The binder covers a surface made of a long, partly hydrophobic loop and a neighbouring helix that carries both acidic and basic side chains. This surface belongs to a bacterial hydrolase of the HAD-IIIA family. All structures and binding outcomes described here come from computation, not measurement.

Target sequence: MNEKIRKSLSNIKLLASDVDGVLTDGGLYYSESGLTFKKFNVKDGMAVRLLKEKGVYSALISTDSSDIPKMRAERLKMDFCITGSWDKLEKLKEICEELTISLDECAFIGDDVNDLEILNSVGLSFSPSDAVDSVRNSVDIVLKSKGGEGAFREAADLILSSK

Starting binder, a 74-residue minibinder: QTPADVFDANGVARIGGFDFPFPNFKSEKDRELAAEVYLELLEDPKFRALLAAGTSESYEKFASVILERVKERR

The predicted pose of the binder on its target:
């Protein structure tokens, strides 16, 4: 790991993440009646508590307008959960204003091209190992974990190890 | 293991290494019904085999059966 990345990790005060393709494997599950669920990996479960113990905030920022991202954020006790947002960078800037931090102190985990704007704007960008090629080629760190296989926890552990 | 151990107050079930939020199971009645279905599936060797297989896909199948059976009983 190069020295610039190590310094960036130590500077992070907020870990924000997409939901689908990062906390999940990207699968969509629907019934004929419209009932649904998502599948979240338990490996991510302790990440938020460990981040909080080191003074690092956590957020989900998702285009998904269902209740599912909020249910996950509540279970994990995340500090922020933004749903139904098509301008993730604008929402991250609002969070930064509330916390009195800069984008350089934020990390974001994204997996697809709609995340490129926010990924190119944060101080440290991550993708899961199975993100699309253009995202993997743009981020600072490509995680070893696939989406839904502990990618959020892996990013959190990297940040925590720098503190 | 109790129904509360399987589904939390917000309709999230833990199955194997995964959490499955079911936004449609928010009422206490829906959660109780889902827990009854879960316990019934544990009595059936076919569905115990899904848990024993221990893969992401087998747990998805198990969660899907819960969803369908709750729908049928509503």
């Amino acid at each position: 790991m190069n020295e610039k990345i190590r310094k960036s990790l130590s500077n992070i005060k907020l870990l924000a993440s997409d939901v689908d393709g990062v906390l999940t494997d990207g699968g969509l599950y629907y019934s004929e009646s419209g009932l649904t669920f998502k599948k979240f990996n338990v490996k991510d479960g302790m990440a938020v508590r460990l981040l909080k113990e080191k003074g690092v905030y956590s957020a989900l920022i998702s285009t998904d307008s269902s209740d599912i991202p909020k249910m996950r954020a509540e279970r994990l006790k995340m500090d922020f959960c933004i749903t139904g947002s098509w301008d993730k960078l604008e929402k991250l800037k609002e969070i930064c204003e509330e916390l009195t931090i800069s984008l350089d102190e934020c990390a974001f985990i994204g997996d697809d091209v709609n995340d490129l704007e926010i990924l190119n704007s944060v101080g440290l960008s991550f993708s899961p190992s199975d993100a699309v090629d253009s995202v993997r080629n743009s981020v600072d760190i490509v995680l070893k974990s696939k989406g839904g296989e502990g990618a959020f926890r892996e990013a959190a552990d990297l940040i925590l190890s720098s503190k | 293991q109790t129904p509360a151990d399987v589904f939390d107050a917000n309709g999230v079930a833990r199955i194997g290494g995964f959490d499955f939020p079911f936004p449609n199971f928010k009422s206490e009645k829906d959660r109780e019904l889902a827990a009854e279905v879960y316990l019934e599936l544990l009595e059936d060797p076919k569905f115990r085999a899904l848990l024993a297989a221990g893969t992401s896909e087998s747990y998805e199948k198990f969660a899907s059966v819960i969803l369908e059976r709750v729908k049928e009983r509503r």

The binder's second strand pairs with the target's backbone at Phe40, while its fourth helix lies along the target's loop from Tyr29 to Lys39. Each mutant is built on the running best and compared with it.

## Mutant 1: Asp30Leu and Glu60Ser

With Asp30Leu and Glu60Ser together, predicted binding is much stronger. Binder position 30, in the second helix, has no consistent target contact before or after. In the fourth helix, Glu60 forms a salt bridge with the target's Lys39 but sits near the like-charged Asp25. Ser60 hydrogen bonds to Lys39 and keeps the bond to Tyr29 without that repulsion, and the binder's Arg74 gains hydrogen bonds to the target's Ser33. Charge relief may help, though neither substitution is tested alone. Both enter the running best.

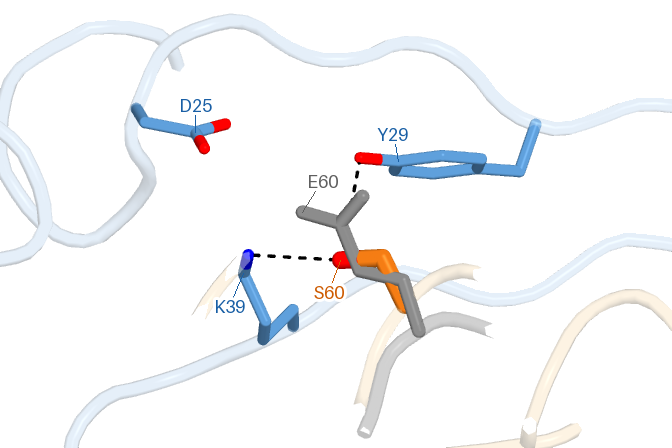
Glu60Ser beside the target's Asp25, Tyr29 and Lys39, with the old side chain gray, the new one orange and target residues blue. In every panel, a dashed line is a polar contact in that particular model; the description keeps to bonds found in a majority of the models.

## Mutant 2: Phe18Met and Asp19Asn

Combining Phe18Met and Asp19Asn sends computed binding sharply down, and the binder can no longer be placed reliably. In the running best, these second-strand residues rest against the target's Lys39 to Asn41 (Phe18) and form salt bridges with its Arg72 and Arg75 (Asp19). Losing the ring, the charge or both could be responsible. The pair is dropped.

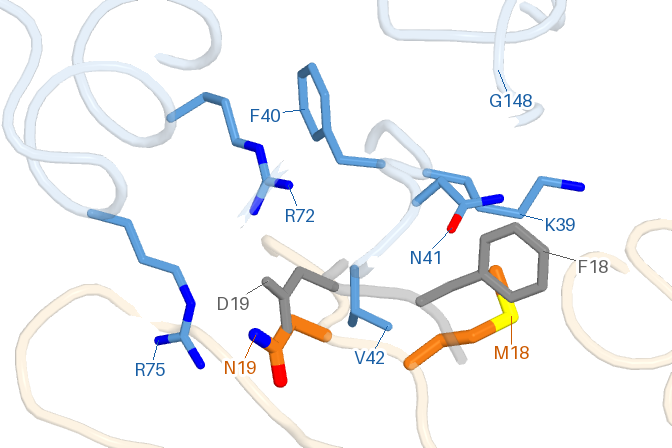
Asp19Asn and Phe18Met laid onto the earlier design's pose, near the target's Lys39 to Val42, Arg72 and Arg75.

## Mutant 3: Phe18Tyr

Phe18Tyr leaves predicted binding about the same. Tyrosine keeps the ring's contacts with the target's Lys39, Phe40 and Asn41 and adds a hydrogen bond to Glu149. That bond may only replace one to water. Phe18 stays.

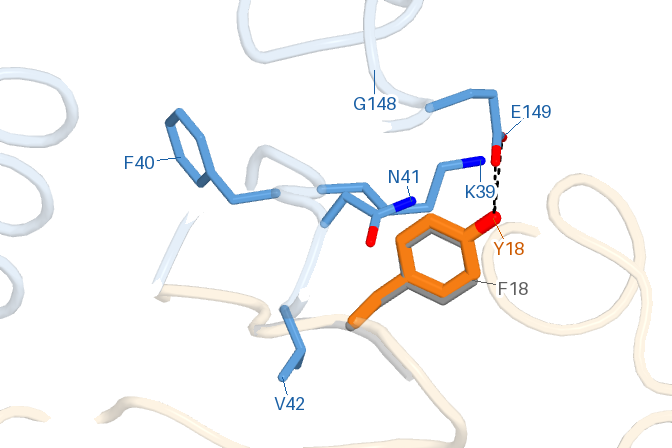
Phe18Tyr with the target's Lys39 to Val42, Gly148 and Glu149.

## Mutant 4: Asn10Gln

The predicted effect of Asn10Gln is neutral. This binder loop residue grazes the target's Met71 and Glu74 as asparagine, and only Met71 as glutamine. A salt bridge from the binder's Lys71 to the target's Glu32 also disappears, at no apparent cost. Asn10 is retained.

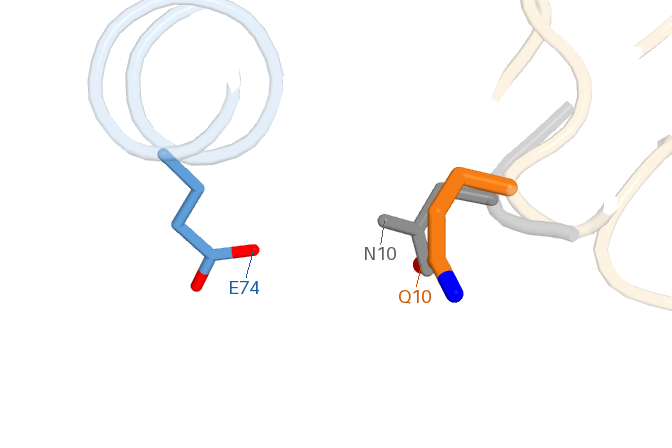
Asn10Gln near the target's Glu74.

## Mutant 5: Asp19Glu and Phe22Met

Asp19Glu with Phe22Met makes predicted binding much weaker. Glu19 keeps the backbone bond to the target's Phe40 and the salt bridges to Arg72 and Arg75, and also reaches Val42. Met22, in the loop after the strand, touches the target's Phe37 as Phe22 does. Elsewhere, the binder's Arg14 leaves Val42, its Pro23 leaves Thr36, and its Lys26 loses the salt bridge to Asp67. This mutant alone cannot assign the cause, and it is set aside.

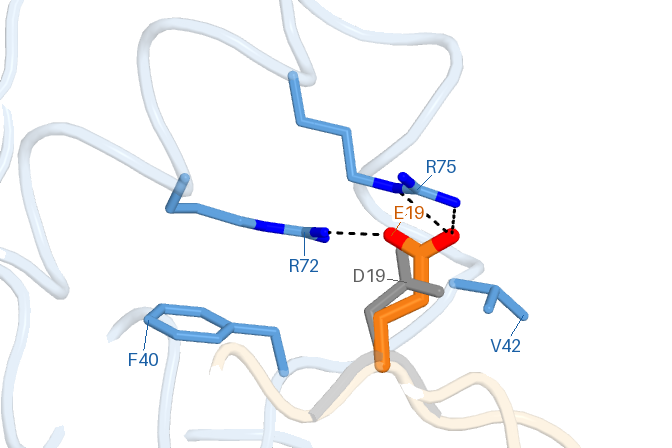
Asp19Glu among the target's Phe40, Val42, Arg72 and Arg75.

## Mutant 6: Asp19Glu

With Asp19Glu alone, computed binding goes up. The longer side chain again preserves the salt bridges and touches the target's Val42, while the binder's Arg14 moves off that residue. Extra reach with the same charge probably suits the site. The comparison points to Phe22Met as the liability in mutant 5, perhaps because a ring supports the loop against the target's Phe37 better than a flexible chain. Glu19 joins the running best.

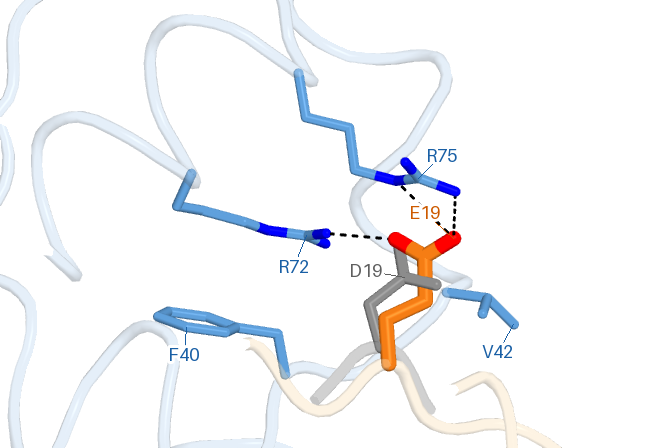
Asp19Glu with the target's Phe40, Val42, Arg72 and Arg75.

## Mutant 7: Ala63Met

Ala63Met produces no real change in computed binding. Both side chains meet the target's Phe37 from the fourth helix, and the added bulk finds no new partner. The binder's Phe18 also loses touch with the target's Phe40. Ala63 remains.

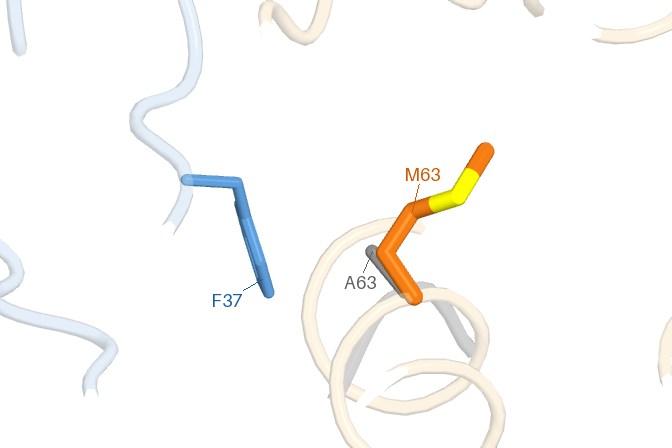
Ala63Met next to the target's Phe37.

## Mutant 8: Arg74Gln

For Arg74Gln, the predicted effect is negative. Arg74, the binder's last residue, hydrogen bonds to the side chain and backbone of the target's Ser33 and leans against Leu35. Glutamine only brushes them, presumably because it is too short. Arginine is kept.

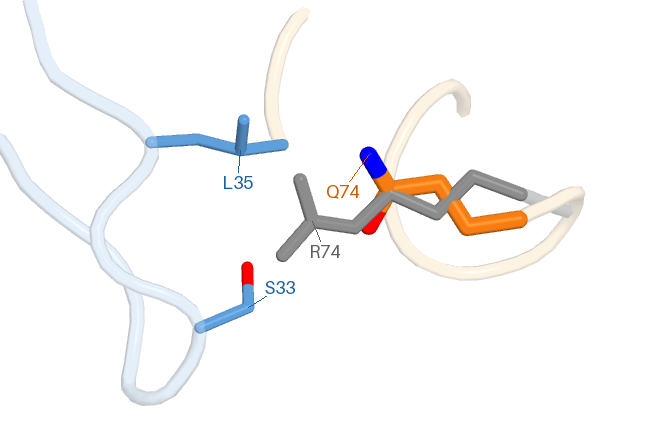
Arg74Gln beside the target's Ser33 and Leu35.

## Mutant 9: Pro23Leu

Predicted binding is far weaker with Pro23Leu, and no dependable bound arrangement emerges. Pro23, in a binder loop, nestles among the target's Thr36, Asp67, Ile68 and Met71. Leucine may be too bulky there, or the loop may need proline's rigidity. The running best is unchanged.

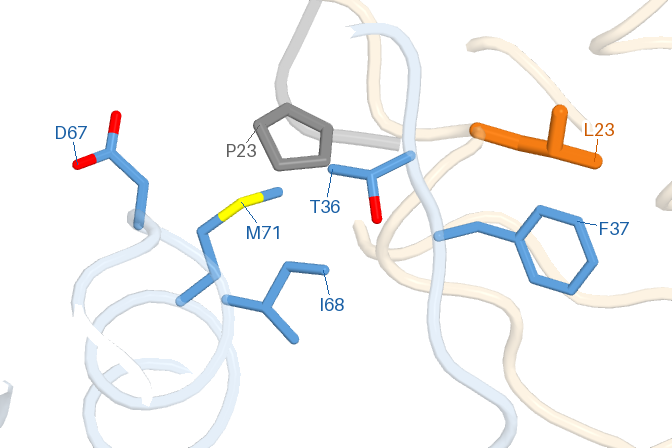
Pro23Leu laid onto the earlier design's pose, with the target's Thr36, Phe37, Asp67, Ile68 and Met71.

## Mutant 10: Phe18His

Phe18His brings computed binding steeply down. Histidine still meets the target's Lys39 and Phe40 but misses Asn41, and the binder's Ser64 slips from Phe37. Since tyrosine is tolerated, the site seems to prefer a six-membered aromatic ring to a smaller, more polar one. Phe18 stays.

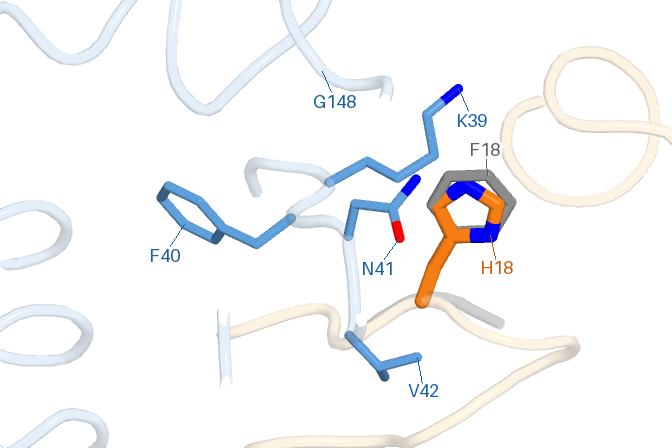
Phe18His with the target's Lys39 to Val42 and Gly148.

## Mutant 11: Pro21Leu

After Pro21Leu, predicted binding holds steady. Leucine keeps this strand position's contacts with the target's Phe40, Ile68 and Met71 and adds Arg72. Its backbone NH, which proline lacks, bonds to the backbone of Lys38. Small losses elsewhere, such as the binder's Pro23 leaving the target's Asp67, may offset these gains. The substitution is not carried forward.

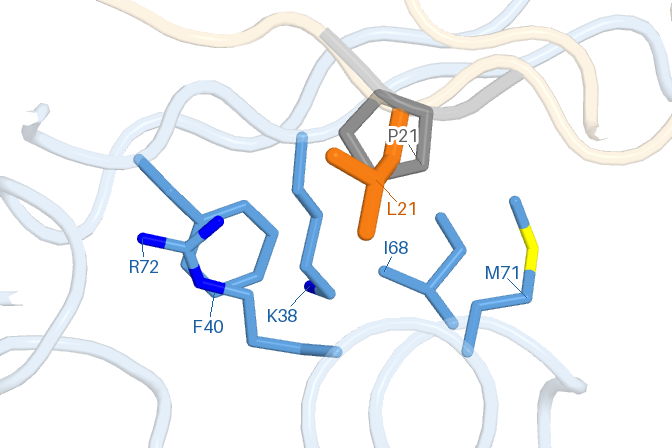
Pro21Leu among the target's Lys38, Phe40, Ile68, Met71 and Arg72.

## Mutant 12: Lys71Glu

The predicted effect of Lys71Glu is positive. Late in the fourth helix, Lys71 touches only the target's Leu35. Glutamate instead hydrogen bonds to Ser31 and to the side chain and backbone of Ser33, and the binder's Leu67 gains contact with the target's Tyr30. A carboxylate accepts hydrogen bonds well, which apparently outweighs the like charge of the target's nearby Glu32. This becomes the running best.

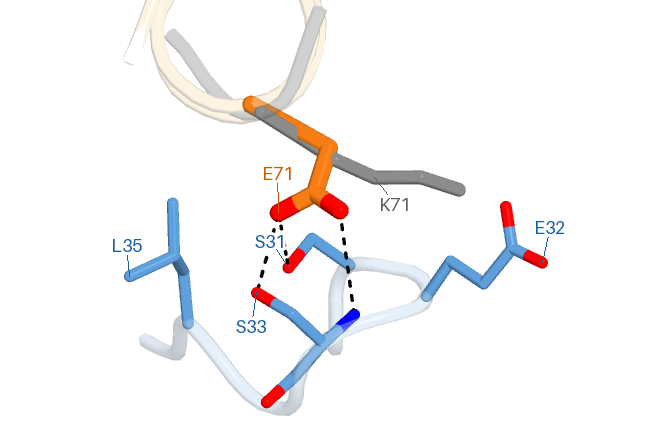
Lys71Glu against the target's Ser31, Glu32, Ser33 and Leu35.

## Mutant 13: Asn10Gln

On the updated running best, Asn10Gln again leaves computed binding level. Either amide just skims the target's Met71, so extra length seems to matter little. Asn10 remains.

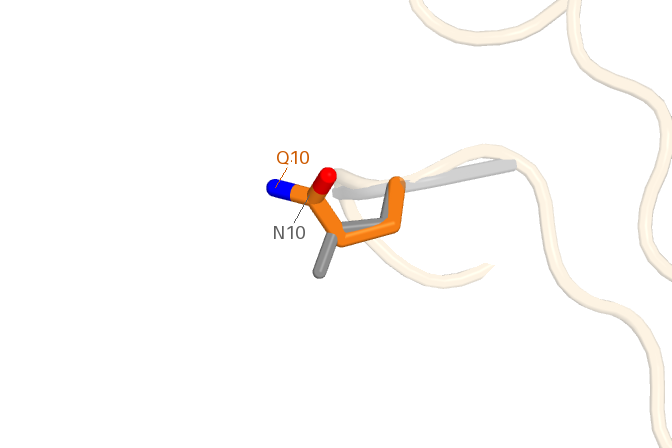
Asn10Gln, with no target residue close enough to be drawn.

## Mutant 14: Asp8Gln

Asp8Gln has a strongly negative predicted effect, leaving the binder's placement uncertain. From a binder loop, Asp8 forms a salt bridge with the target's Arg75, which neutral glutamine cannot reproduce. That charge pair is probably an anchor, although aspartate may also shape its own loop. Asp8 is kept.

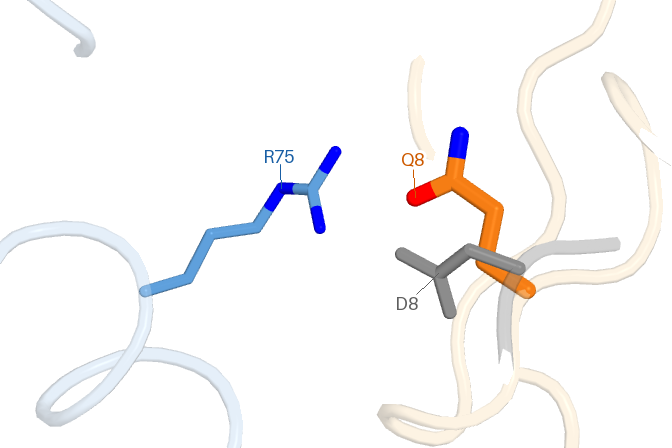
Asp8Gln laid onto the earlier design's pose, near the target's Arg75.

## Mutant 15: Ser64Thr

Computed binding is essentially unchanged by Ser64Thr. Both residues make only glancing contact from the fourth helix with the target's Tyr29 and Phe37, so the added methyl has little to engage. Ser64 stays.

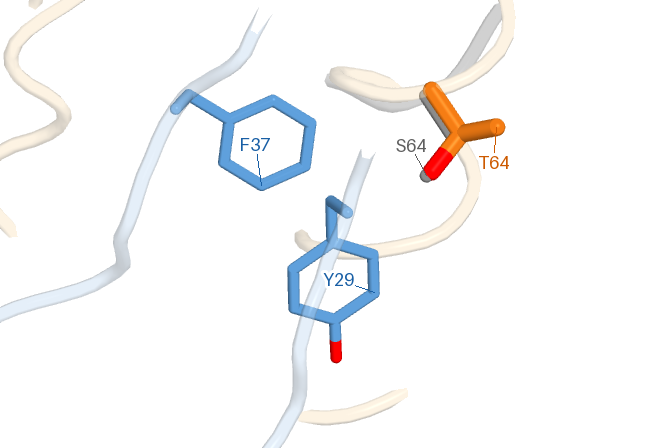
Ser64Thr near the target's Tyr29 and Phe37.

## Mutant 16: Pro21Ser and Ser64Gln

Together, Pro21Ser and Ser64Gln make little difference to predicted binding. Ser21 keeps contact with the target's Phe40, loses Met71 and gains the backbone bond to Lys38. Gln64 hydrogen bonds to the backbone of the target's Tyr30. Both may be harmless, or their effects may cancel. Neither is adopted.

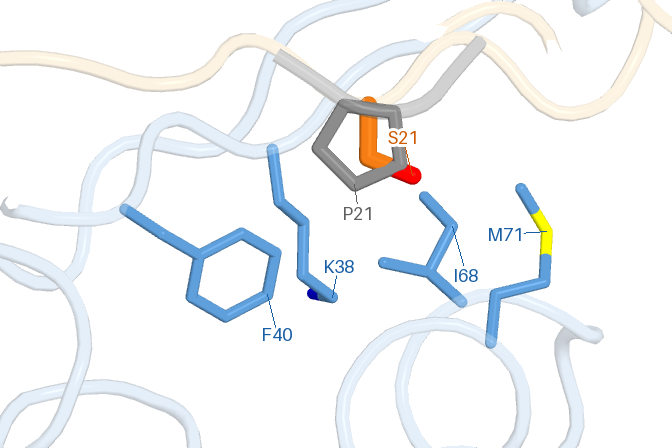
Pro21Ser with the target's Lys38, Phe40, Ile68 and Met71.

## Mutant 17: Lys26Leu

With Lys26Leu, computed binding goes down substantially. Lys26 reaches from a binder loop to form a salt bridge with the target's Asp67 and lie against Met71. Shorter, uncharged leucine holds no lasting target contact, which likely explains the drop. Lys26 is retained.

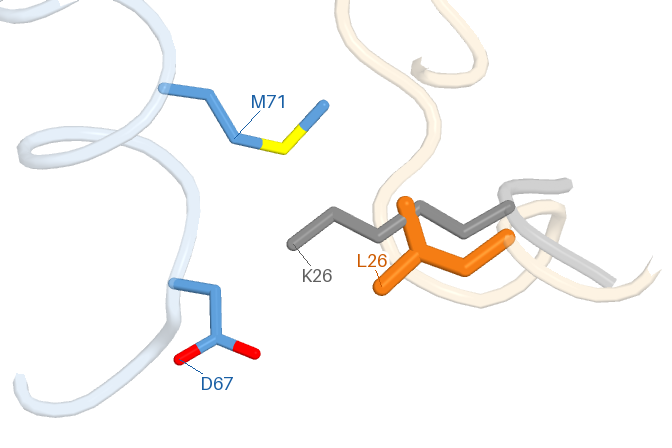
Lys26Leu near the target's Asp67 and Met71.

## What the predictions favor

The best design overall is mutant 12, carrying Asp19Glu, Asp30Leu, Glu60Ser and Lys71Glu. Its predicted binding is much stronger than that of the starting binder, and its interface is modelled with confidence.

Final sequence: QTPADVFDANGVARIGGFEFPFPNFKSEKLRELAAEVYLELLEDPKFRALLAAGTSESYSKFASVILERVEERR

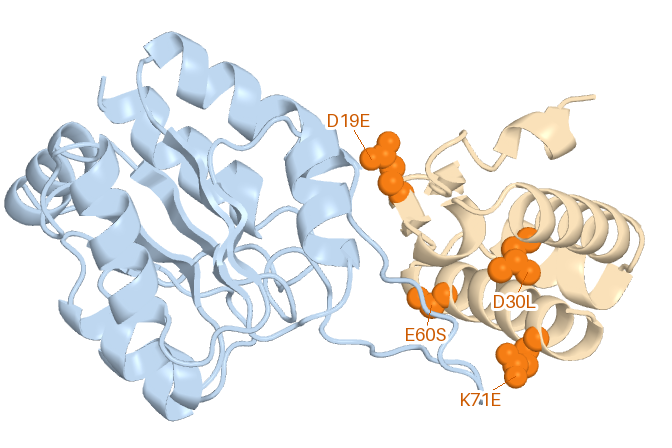
The whole final complex, with the target pale blue, the binder pale orange and side chains that differ from the start as orange spheres.

The predictions favor a binder whose backbone pairs with the target's Phe40 and Val42 and whose charges complement the adjacent helix. That means an acid at binder position 8 for the target's Arg75, glutamate at 19 for Arg72 and Arg75, and lysine at 26 for Asp67. Between these, they favor phenylalanine or tyrosine at 18, phenylalanine at 22 and proline at 23. The binder's Phe20 and Leu67 also cover the target's Phe37, though neither is varied.

Along the target's loop, the favored binder residues are glutamate at 71 and arginine at 74, which hydrogen bond to the serines. Serine at 60 appears suitable, with the caveat that it is only seen alongside Leu30. Binder positions 10, 21, 63 and 64 accept the substitutions tried without predicted gain, so an added contact is not enough by itself. The changes to avoid are removing the charge at 8 or 26, shortening Arg74, and placing histidine at 18, methionine at 22 or leucine at 23.